# A helical minibinder against a gammaproteobacterial restriction endonuclease

The surface that the binder covers on this restriction endonuclease from Gammaproteobacteria centers on a helix near the N-terminus, where methionine, leucine and valine lie among charged side chains. A strand and its adjoining loop border the helix, and a C-terminal loop lies at one end of the site.

Target sequence: MSTNKGKDGEMRVLRLLSHIVEAEENCDVTRHTNTNTADGGADLILEHPQGLLPHLGAVASGEDNIQLPDLSDAQKVKTRIDVKTTENKLGPDVVKKFAGDIRRNPDCDGHVLMGGSDLSNQAKSDFKEIQDAQAEVGKTVVYIPNSGVENLERHYTALPKSSSGDEDLT

The binder has 79 residues and forms two helices joined by a loop.

Starting binder: QKLKKLKKELRNLKIMLKILKKFYKDLEEKEFEFDDPEERKEYYEDLRYIQEIIEEVEYEMEEVKYEIKKEKKKNKKKQ

The predicted pose of the binder on its target:
Amino acid sequence: MSTNKGKDGEMRVLRLLSHIVEAEENCDVTRHTNTNTADGGADLILEHPQGLLPHLGAVASGEDNIQLPDLSDAQKVKTRIDVKTTENKLGPDVVKKFAGDIRRNPDCDGHVLMGGSDLSNQAKSDFKEIQDAQAEVGKTVVYIPNSGVENLERHYTALPKSSSGDEDLT
Amino acid sequence: QKLKKLKKELRNLKIMLKILKKFYKDLEEKEFEFDDPEERKEYYEDLRYIQEIIEEVEYEMEEVKYEIKKEKKKNKKKQ
């Protein structure tokens, strides 16, 4: 069951993913429903060329003018996206659940925790441990706070700057 | 810039709608997997949820199409 906040949050992320699919080659989005969980939640899965996720992480961190490498020959991989629609810091319990979801999704090579203002100090330490452990087996784990979502939105919705007085576009 | 922005928005909404319709189709094809009454209730609620989002995107698309027509008319009068 969704609320207005949950629905709006999922729509926001889906809209961002739609911009990514428009801008980047060989991307697609699927949705997996978790009907047997107490959450009743669903996962968004981004299918994309290997190498794209670190680029998205860099954009989310606020890096400007970064150049995407040529990924046309890269193998397609899956990234699971876990959306949290709060303005608060994410605590250790959120990170613990996220770690469990990684174990339940072995076919995903990437996992993104998205949302919240930041991780709490303990959650940061726990997340780093997960990130390092997954890197040992070739998997990418990323945290994107609300400000990172804004950076991604800015990047993927940007238009070329117009010159002053250029109002008669066709 | 306004017309370019509106056209870009429309392209994005078309992509979003395509993705959502795929979500709906994929979920619809799984009806047989849910035998438990509570699971079936959650399944149909999720279908309705996706359909509600589809309808919102379709409404947004019609608003954007109207704004595009309005902006093209405005630009023509400037000629």
């Amino acid at each position: 069951m969704s609320t207005n906040k949950g629905k709006d949050g999922e729509m926001r992320v889906l809209r961002l993913l739609s911009h990514i699919v428009e801008a980047e080659e060989n991307c697609d989005v699927t949705r997996h429903t978790n009907t047997n969980t107490a959450d009743g939640g669903a996962d968004l899965i981004l299918e994309h060329p290997q190498g794209l996720l670190p680029h998205l992480g860099a954009v989310a961190s606020g890096e400007d003018n970064i150049q995407l490498p040529d990924l046309s020959d890269a193998q397609k991989v899956k990234t699971r996206i876990d959306v949290k629609t709060t303005e608060n810091k994410l605590g250790p319990d959120v990170v613990k659940k996220f770690a469990g979801d990684i174990r339940r999704n072995p076919d995903c090579d990437g996992h993104v925790l998205m949302g919240g203002s930041d991780l709490s100090n303990q959650a940061k330490s726990d997340f780093k441990e997960i990130q390092d452990a997954q890197a040992e087996v070739g998997k990418t784990v990323v945290y994107i706070p609300n400000s990172g979502v804004e950076n991604l939105e800015r990047h993927y919705t940007a238009l070329p700057k117009s010159s002053s007085g250029d109002e008669d576009l066709t | 810039q306004k017309l370019k922005k509106l056209k870009k928005e429309l392209r994005n909404l078309k992509i979003m709608l395509k993705i959502l319709k795929k979500f709906y189709k994929d979920l619809e094809e799984k009806e047989f997997e849910f035998d438990d009454p509570e699971e079936r209730k959650e399944y149909y609620e999720d279908l309705r949820y996706i359909q509600e989002i589809i309808e919102e995107v379709e409404y947004e698309m019609e608003e954007v199409k109207y704004e595009i027509k309005k902006e093209k008319k405005k630009n023509k009068k400037k000629q």

All structures and binding outcomes described here come from computation, not from measurement. Each mutant is made from and compared with the reference, the best design so far, which at first is the starting binder.

1. With L3->V, K4->L and E60->R, predicted affinity falls. Binder positions 3 and 4, early in the first helix, make no lasting contact before or after. E60, on the second helix, forms a salt bridge with target R15, whereas arginine there finds no partner. Placing a positive charge near another is the likeliest cause, although that substitution is not tested alone.

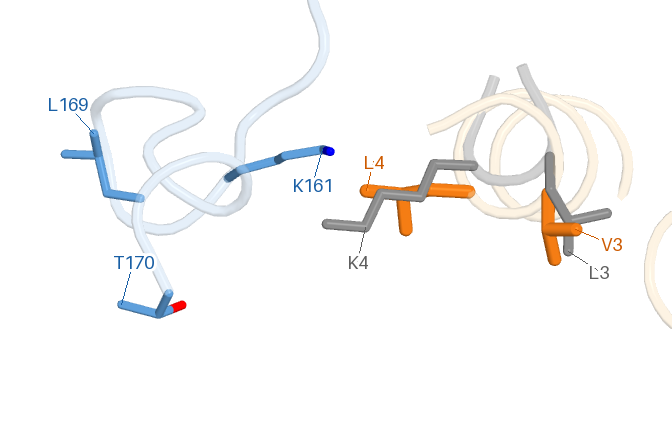
K4->L and L3->V are shown with target K161, L169 and T170, with old side chains in gray, new ones in orange and target residues in blue. The close-ups each come from a single predicted structure, whose polar contacts are dashed; the description keeps to bonds found in a majority of the models.

2. K4->F, F23->W and E39->H lower predicted affinity sharply. Binder F23, on the first helix, nestles against target L14, V29, T30, R31 and L44. Tryptophan keeps most of these neighbors and hydrogen-bonds to the V29 backbone, but binder I50 loses target R31. The new F4 reaches target L159, and position 39 stays free. The larger ring may fit poorly, though the contacts hardly explain so large a fall.

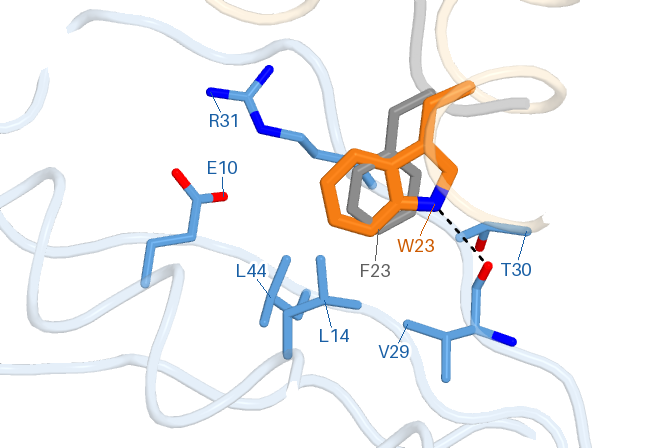
F23->W is shown among target L14, V29, T30, R31 and L44.

3. The mutant with K8->R, R11->M and N12->F loses predicted affinity. Methionine removes the salt bridge from binder R11 to target E22. Phenylalanine trades a hydrogen bond to target H19 for packing against S18, H19 and E22. These polar losses on the first helix may outweigh the hydrogen bond that binder R8 gains to the backbone of target A158.

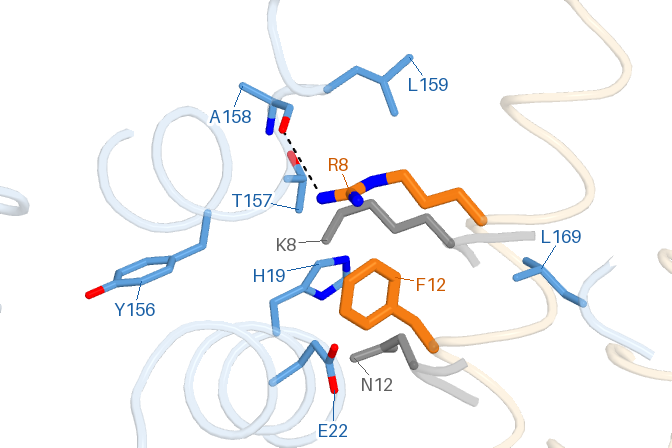
K8->R and N12->F appear with target H19, E22, A158 and L159.

4. F23->A, L27->W and E56->T leave predicted affinity about the same, and the reference stands. Alanine retains only target R31 from the old ring's neighbors, and threonine gives up a salt bridge to target K7. Binder W27, a turn beyond position 23, settles against target T33 and T35. This added packing on the loop may offset the losses.

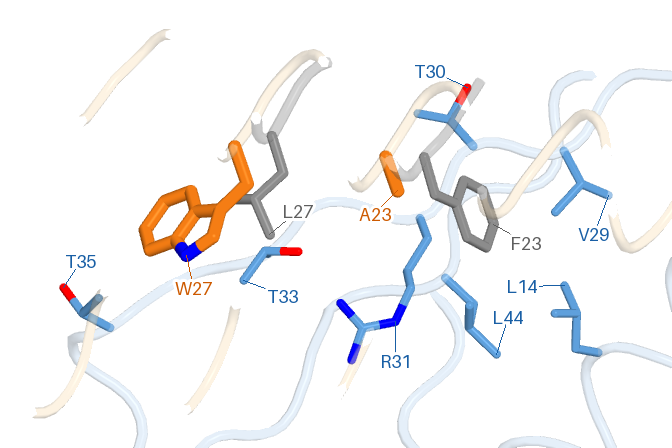
F23->A and L27->W are drawn with target L14, R31, T33 and T35.

5. When F23->Y, L27->E and Y49->F are combined, predicted affinity falls. Binder Y23 hydrogen-bonds to target R31 but leaves the hydrophobic L14 and L44, while position 27 still only grazes target T33. On the second helix, F49 lacks the hydroxyl to bond with target E10 and keeps only K7, and binder E52 loses its salt bridge to that lysine. Either helix could be responsible.

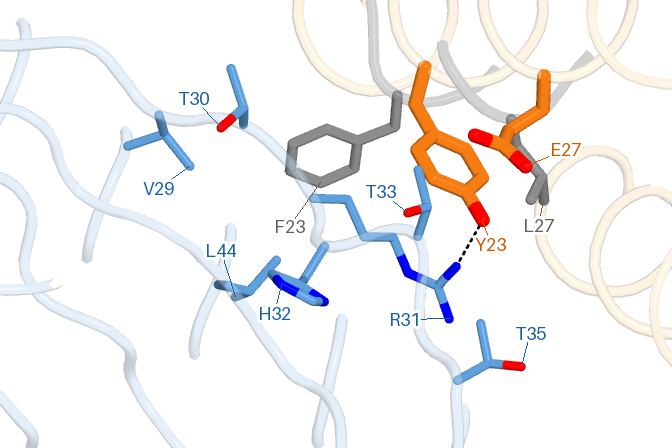
F23->Y and L27->E are shown with target V29, R31, T33 and L44.

6. I15->S, K22->S and F34->H bring a steep fall in predicted affinity. Binder I15, midway along the first helix, rests against target S18, V21 and E22, whereas serine scarcely reaches S18. Binder K22 loses a faint contact with target T30, and loop position 34 remains at the fringe of target T35. The loss of isoleucine's nonpolar bulk is the most evident explanation.

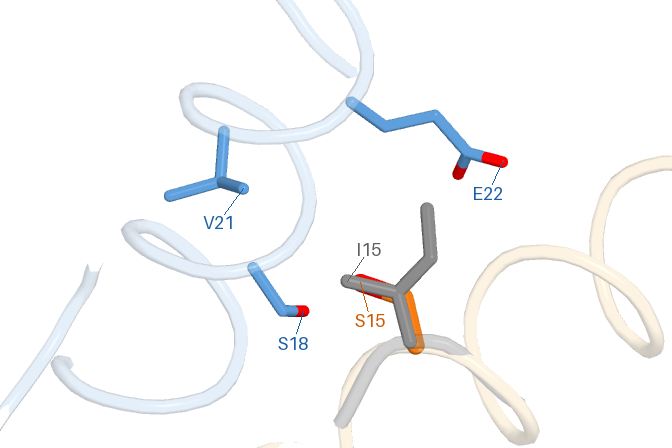
I15->S is shown with target S18, V21 and E22.

7. With K5->E, K22->Y and E60->L, predicted affinity falls far below that of the reference. The mutant cannot be placed reliably on the target, so its contacts are unknown. The two binder lysines only brush target L159 and T30 in the reference. Leucine cannot reproduce the salt bridge from binder E60 to target R15, which may account for part of the fall.

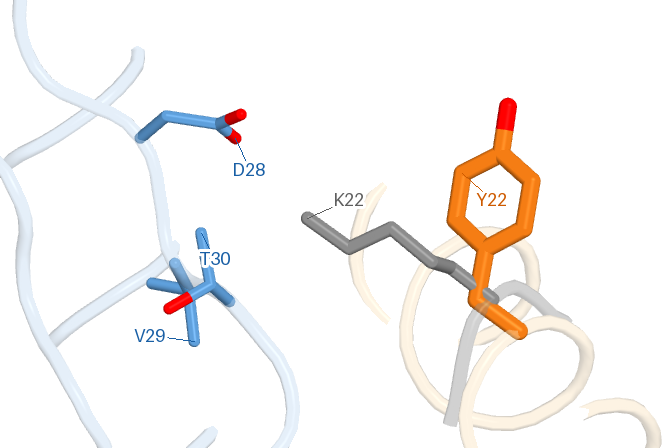
K22->Y is drawn with target D28, V29 and T30.

8. Q1->M, K5->H and K22->Y reduce predicted affinity greatly. Binder H5 lies against target L159, M1 skims it as glutamine does, and Y22 has no stable partner. The binder shifts, bringing its K30 onto target T33 while its Y49 and I50 lose target E10 and R31, respectively. Every mutant lacking K22 fares badly, but none isolates it, and its faint contact offers no clear reason.

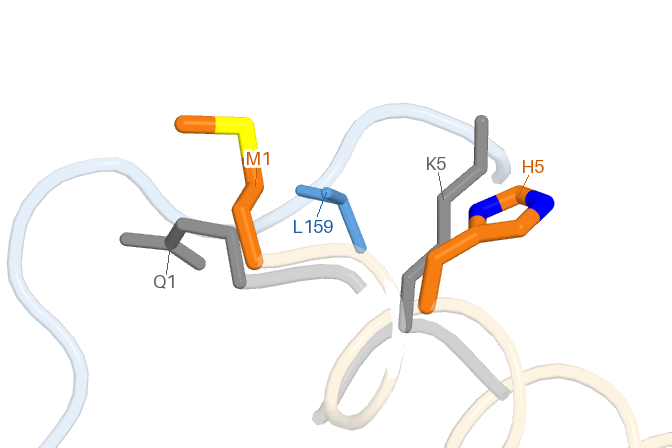
Q1->M and K5->H are shown with target L159, with the old binder superimposed on the new pose.

9. With K2->Y, E9->N and N12->A, predicted affinity rises, and this mutant becomes the reference. Binder Y2 reaches target P160, a typical pairing of aromatic ring and proline, and N9 lightly touches target H19 and L159. Neither old side chain has a steady contact. A12 gives up the hydrogen bond to target H19 but fits against H19 and E22. The pose shifts, so that binder K8 and R11 lean on target E22 and binder I19 on target L14, while binder Y49 loses its hydrogen bond to target E10. A small residue at position 12 may let the helix seat better, though the gain belongs to the set.

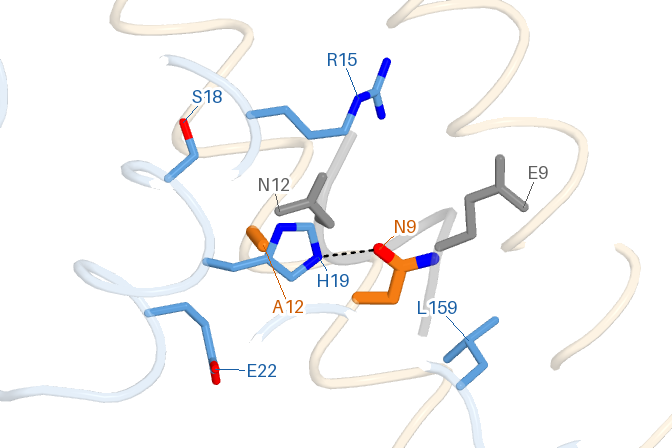
N12->A and E9->N appear with target S18, H19, E22 and L159.

10. K8->R, F23->Y and E52->K raise predicted affinity, and all three pass into the reference. Binder R8 lies against target E22 as the lysine does, and position 52 is now off the interface with either charge. Y23 exchanges packing with target L14, T30 and L44 for a hydrogen bond to R31, which loses its salt bridge to binder D46. K8->R and F23->Y also occur in the unsuccessful mutants 3 and 5, so their value may depend on the pose and the accompanying substitutions.

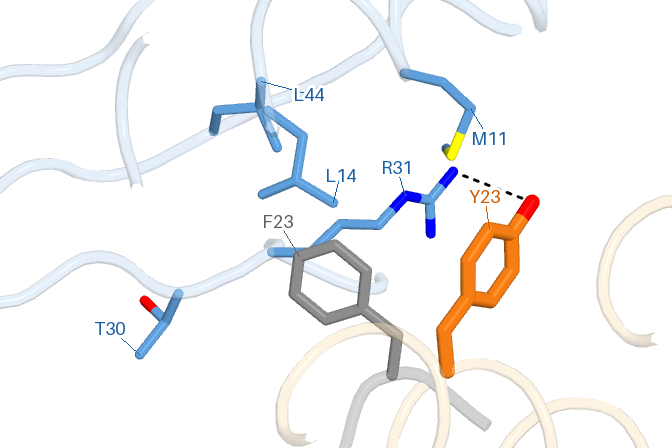
F23->Y is shown among target M11, L14, T30, R31 and L44.

11. After D26->Y, D46->G and E71->F, predicted affinity falls. Binder D46, on the second helix, forms a salt bridge with target K7 in the current reference, and glycine leaves almost no contact. Binder Y26 gains target T33, Y23 loses its hydrogen bond to target R31, and position 71 stays free. The lost polar bonds and glycine's tendency to loosen helices are both plausible causes.

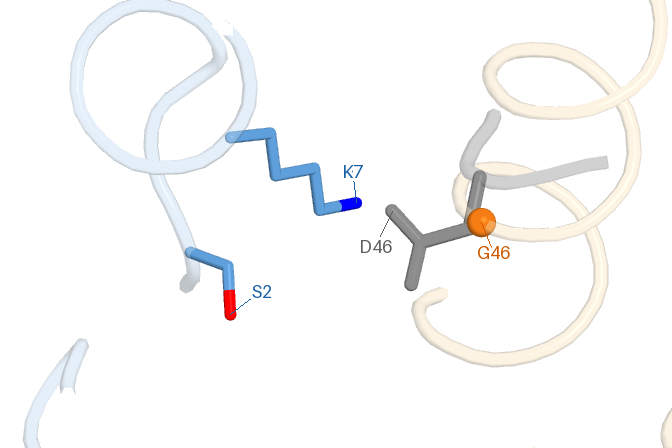
D46->G is drawn with target S2 and K7.

12. K5->Y, N9->T and E42->D make little difference to predicted affinity and are not kept. Binder K5 meets only target P160, whereas tyrosine spreads over A158, L159 and P160 and hydrogen-bonds to the T157 backbone. Binder positions 9 and 42, however, lose their hold on target L159 and M1, respectively. Gains and losses at the edges of the site may cancel.

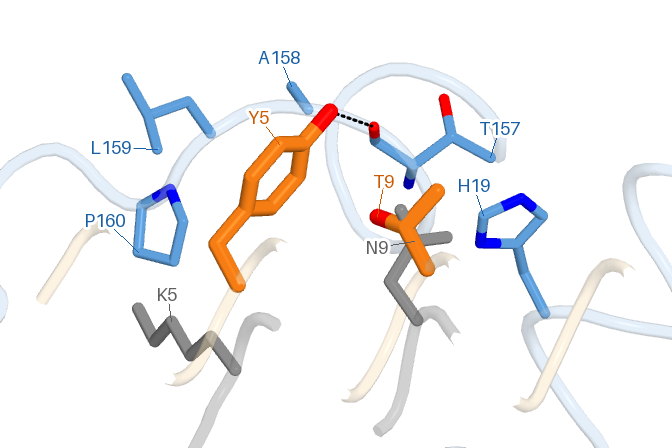
K5->Y and N9->T are shown with target H19, T157, A158, L159 and P160.

13. With I19->A, K30->M and I53->Y, predicted affinity holds steady, and the reference is retained. Alanine keeps target L14 but no longer reaches V29, and methionine firms up a faint contact with target T33. On the second helix, Y53 preserves the contact with target M11 and adds a hydrogen bond to target D8. Less bulk at position 19 thus seems tolerable in this company.

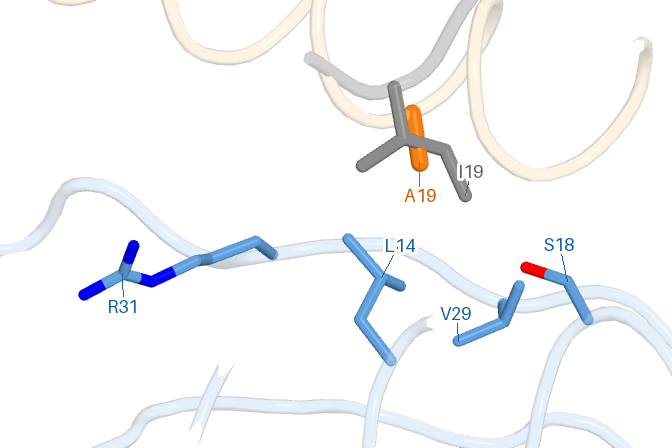
I19->A appears with target L14, S18, V29 and R31.

14. The mutant carrying K25->D, D26->E and K74->R roughly matches the reference in predicted affinity and does not replace it. None of the original side chains engages the target steadily. Binder D25 remains free, E26 grazes target T33, and R74, late in the second helix, forms a salt bridge with target E167. An ion pair so near the target's C-terminus may be too exposed or mobile to add much.

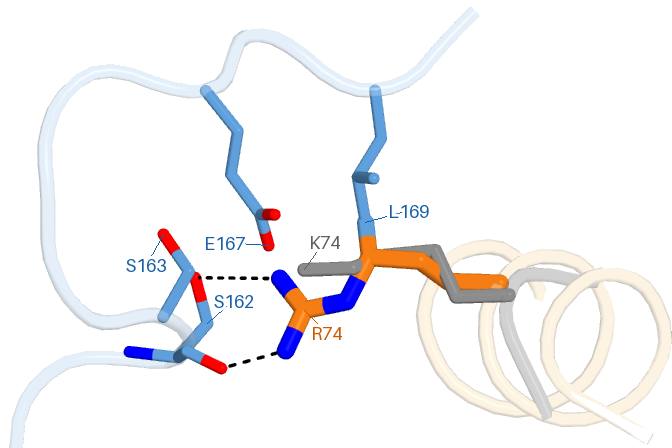
K74->R is shown with target S162, S163, E167 and L169.

15. N9->H, D46->M and K74->S leave predicted affinity essentially level and are set aside. Binder H9 touches target H19 as well as L159, and position 74 makes no contact in either form. M46 replaces the salt bridge to target K7 with packing against K7 and D39, while binder Y23 gains target M11. Read alongside mutant 11, this suggests that having a side chain at position 46 may matter more than its charge.

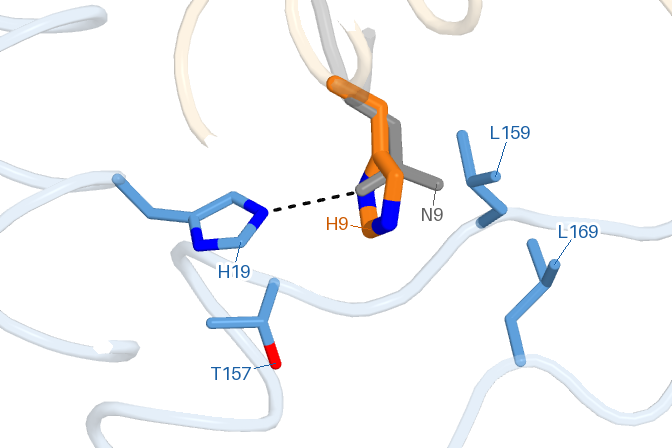
N9->H is drawn with target H19, T157, L159 and L169.

The best design overall is mutant 10, which has higher predicted affinity than the starting binder and a confidently modelled interface. It carries K2->Y, K8->R, E9->N, N12->A, F23->Y and E52->K.

Final binder: QYLKKLKRNLRALKIMLKILKKYYKDLEEKEFEFDDPEERKEYYEDLRYIQKIIEEVEYEMEEVKYEIKKEKKKNKKKQ

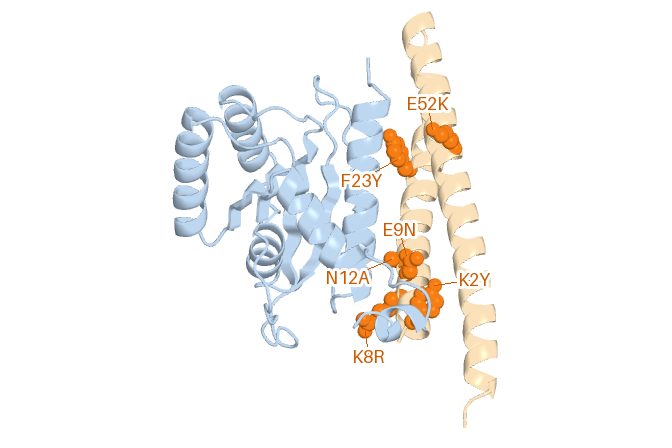
The whole final complex is shown with the target in pale blue, the binder in pale orange and the side chains that differ from the start as orange spheres.

Against this target, the predictions favor a nonpolar binder face with polar partners around it, although every preference is inferred from substitutions made in groups. At the center, binder I15, M16, I19, L20 and I53 cover target M11, L14, S18, V21 and V29, with a small residue at position 12 beside target H19 and E22. Around them, binder R11, D46 and E60 complement the charges of target E22, K7 and R15, respectively, though methionine is tolerated at position 46. Tyrosine suits the borders, where binder Y2 meets target P160, and Y23 and Y49 hydrogen-bond to target R31 and D8.

The predictions disfavor combinations that put serine at binder position 15, phenylalanine at 12 or 49, tryptophan at 23 or glycine at 46, as well as those that replace R11, K22 or E60. Extra contacts with the target's C-terminal loop do not reliably raise predicted affinity, so the favored designs add them while keeping the central packing and the salt bridges to target R15 and E22.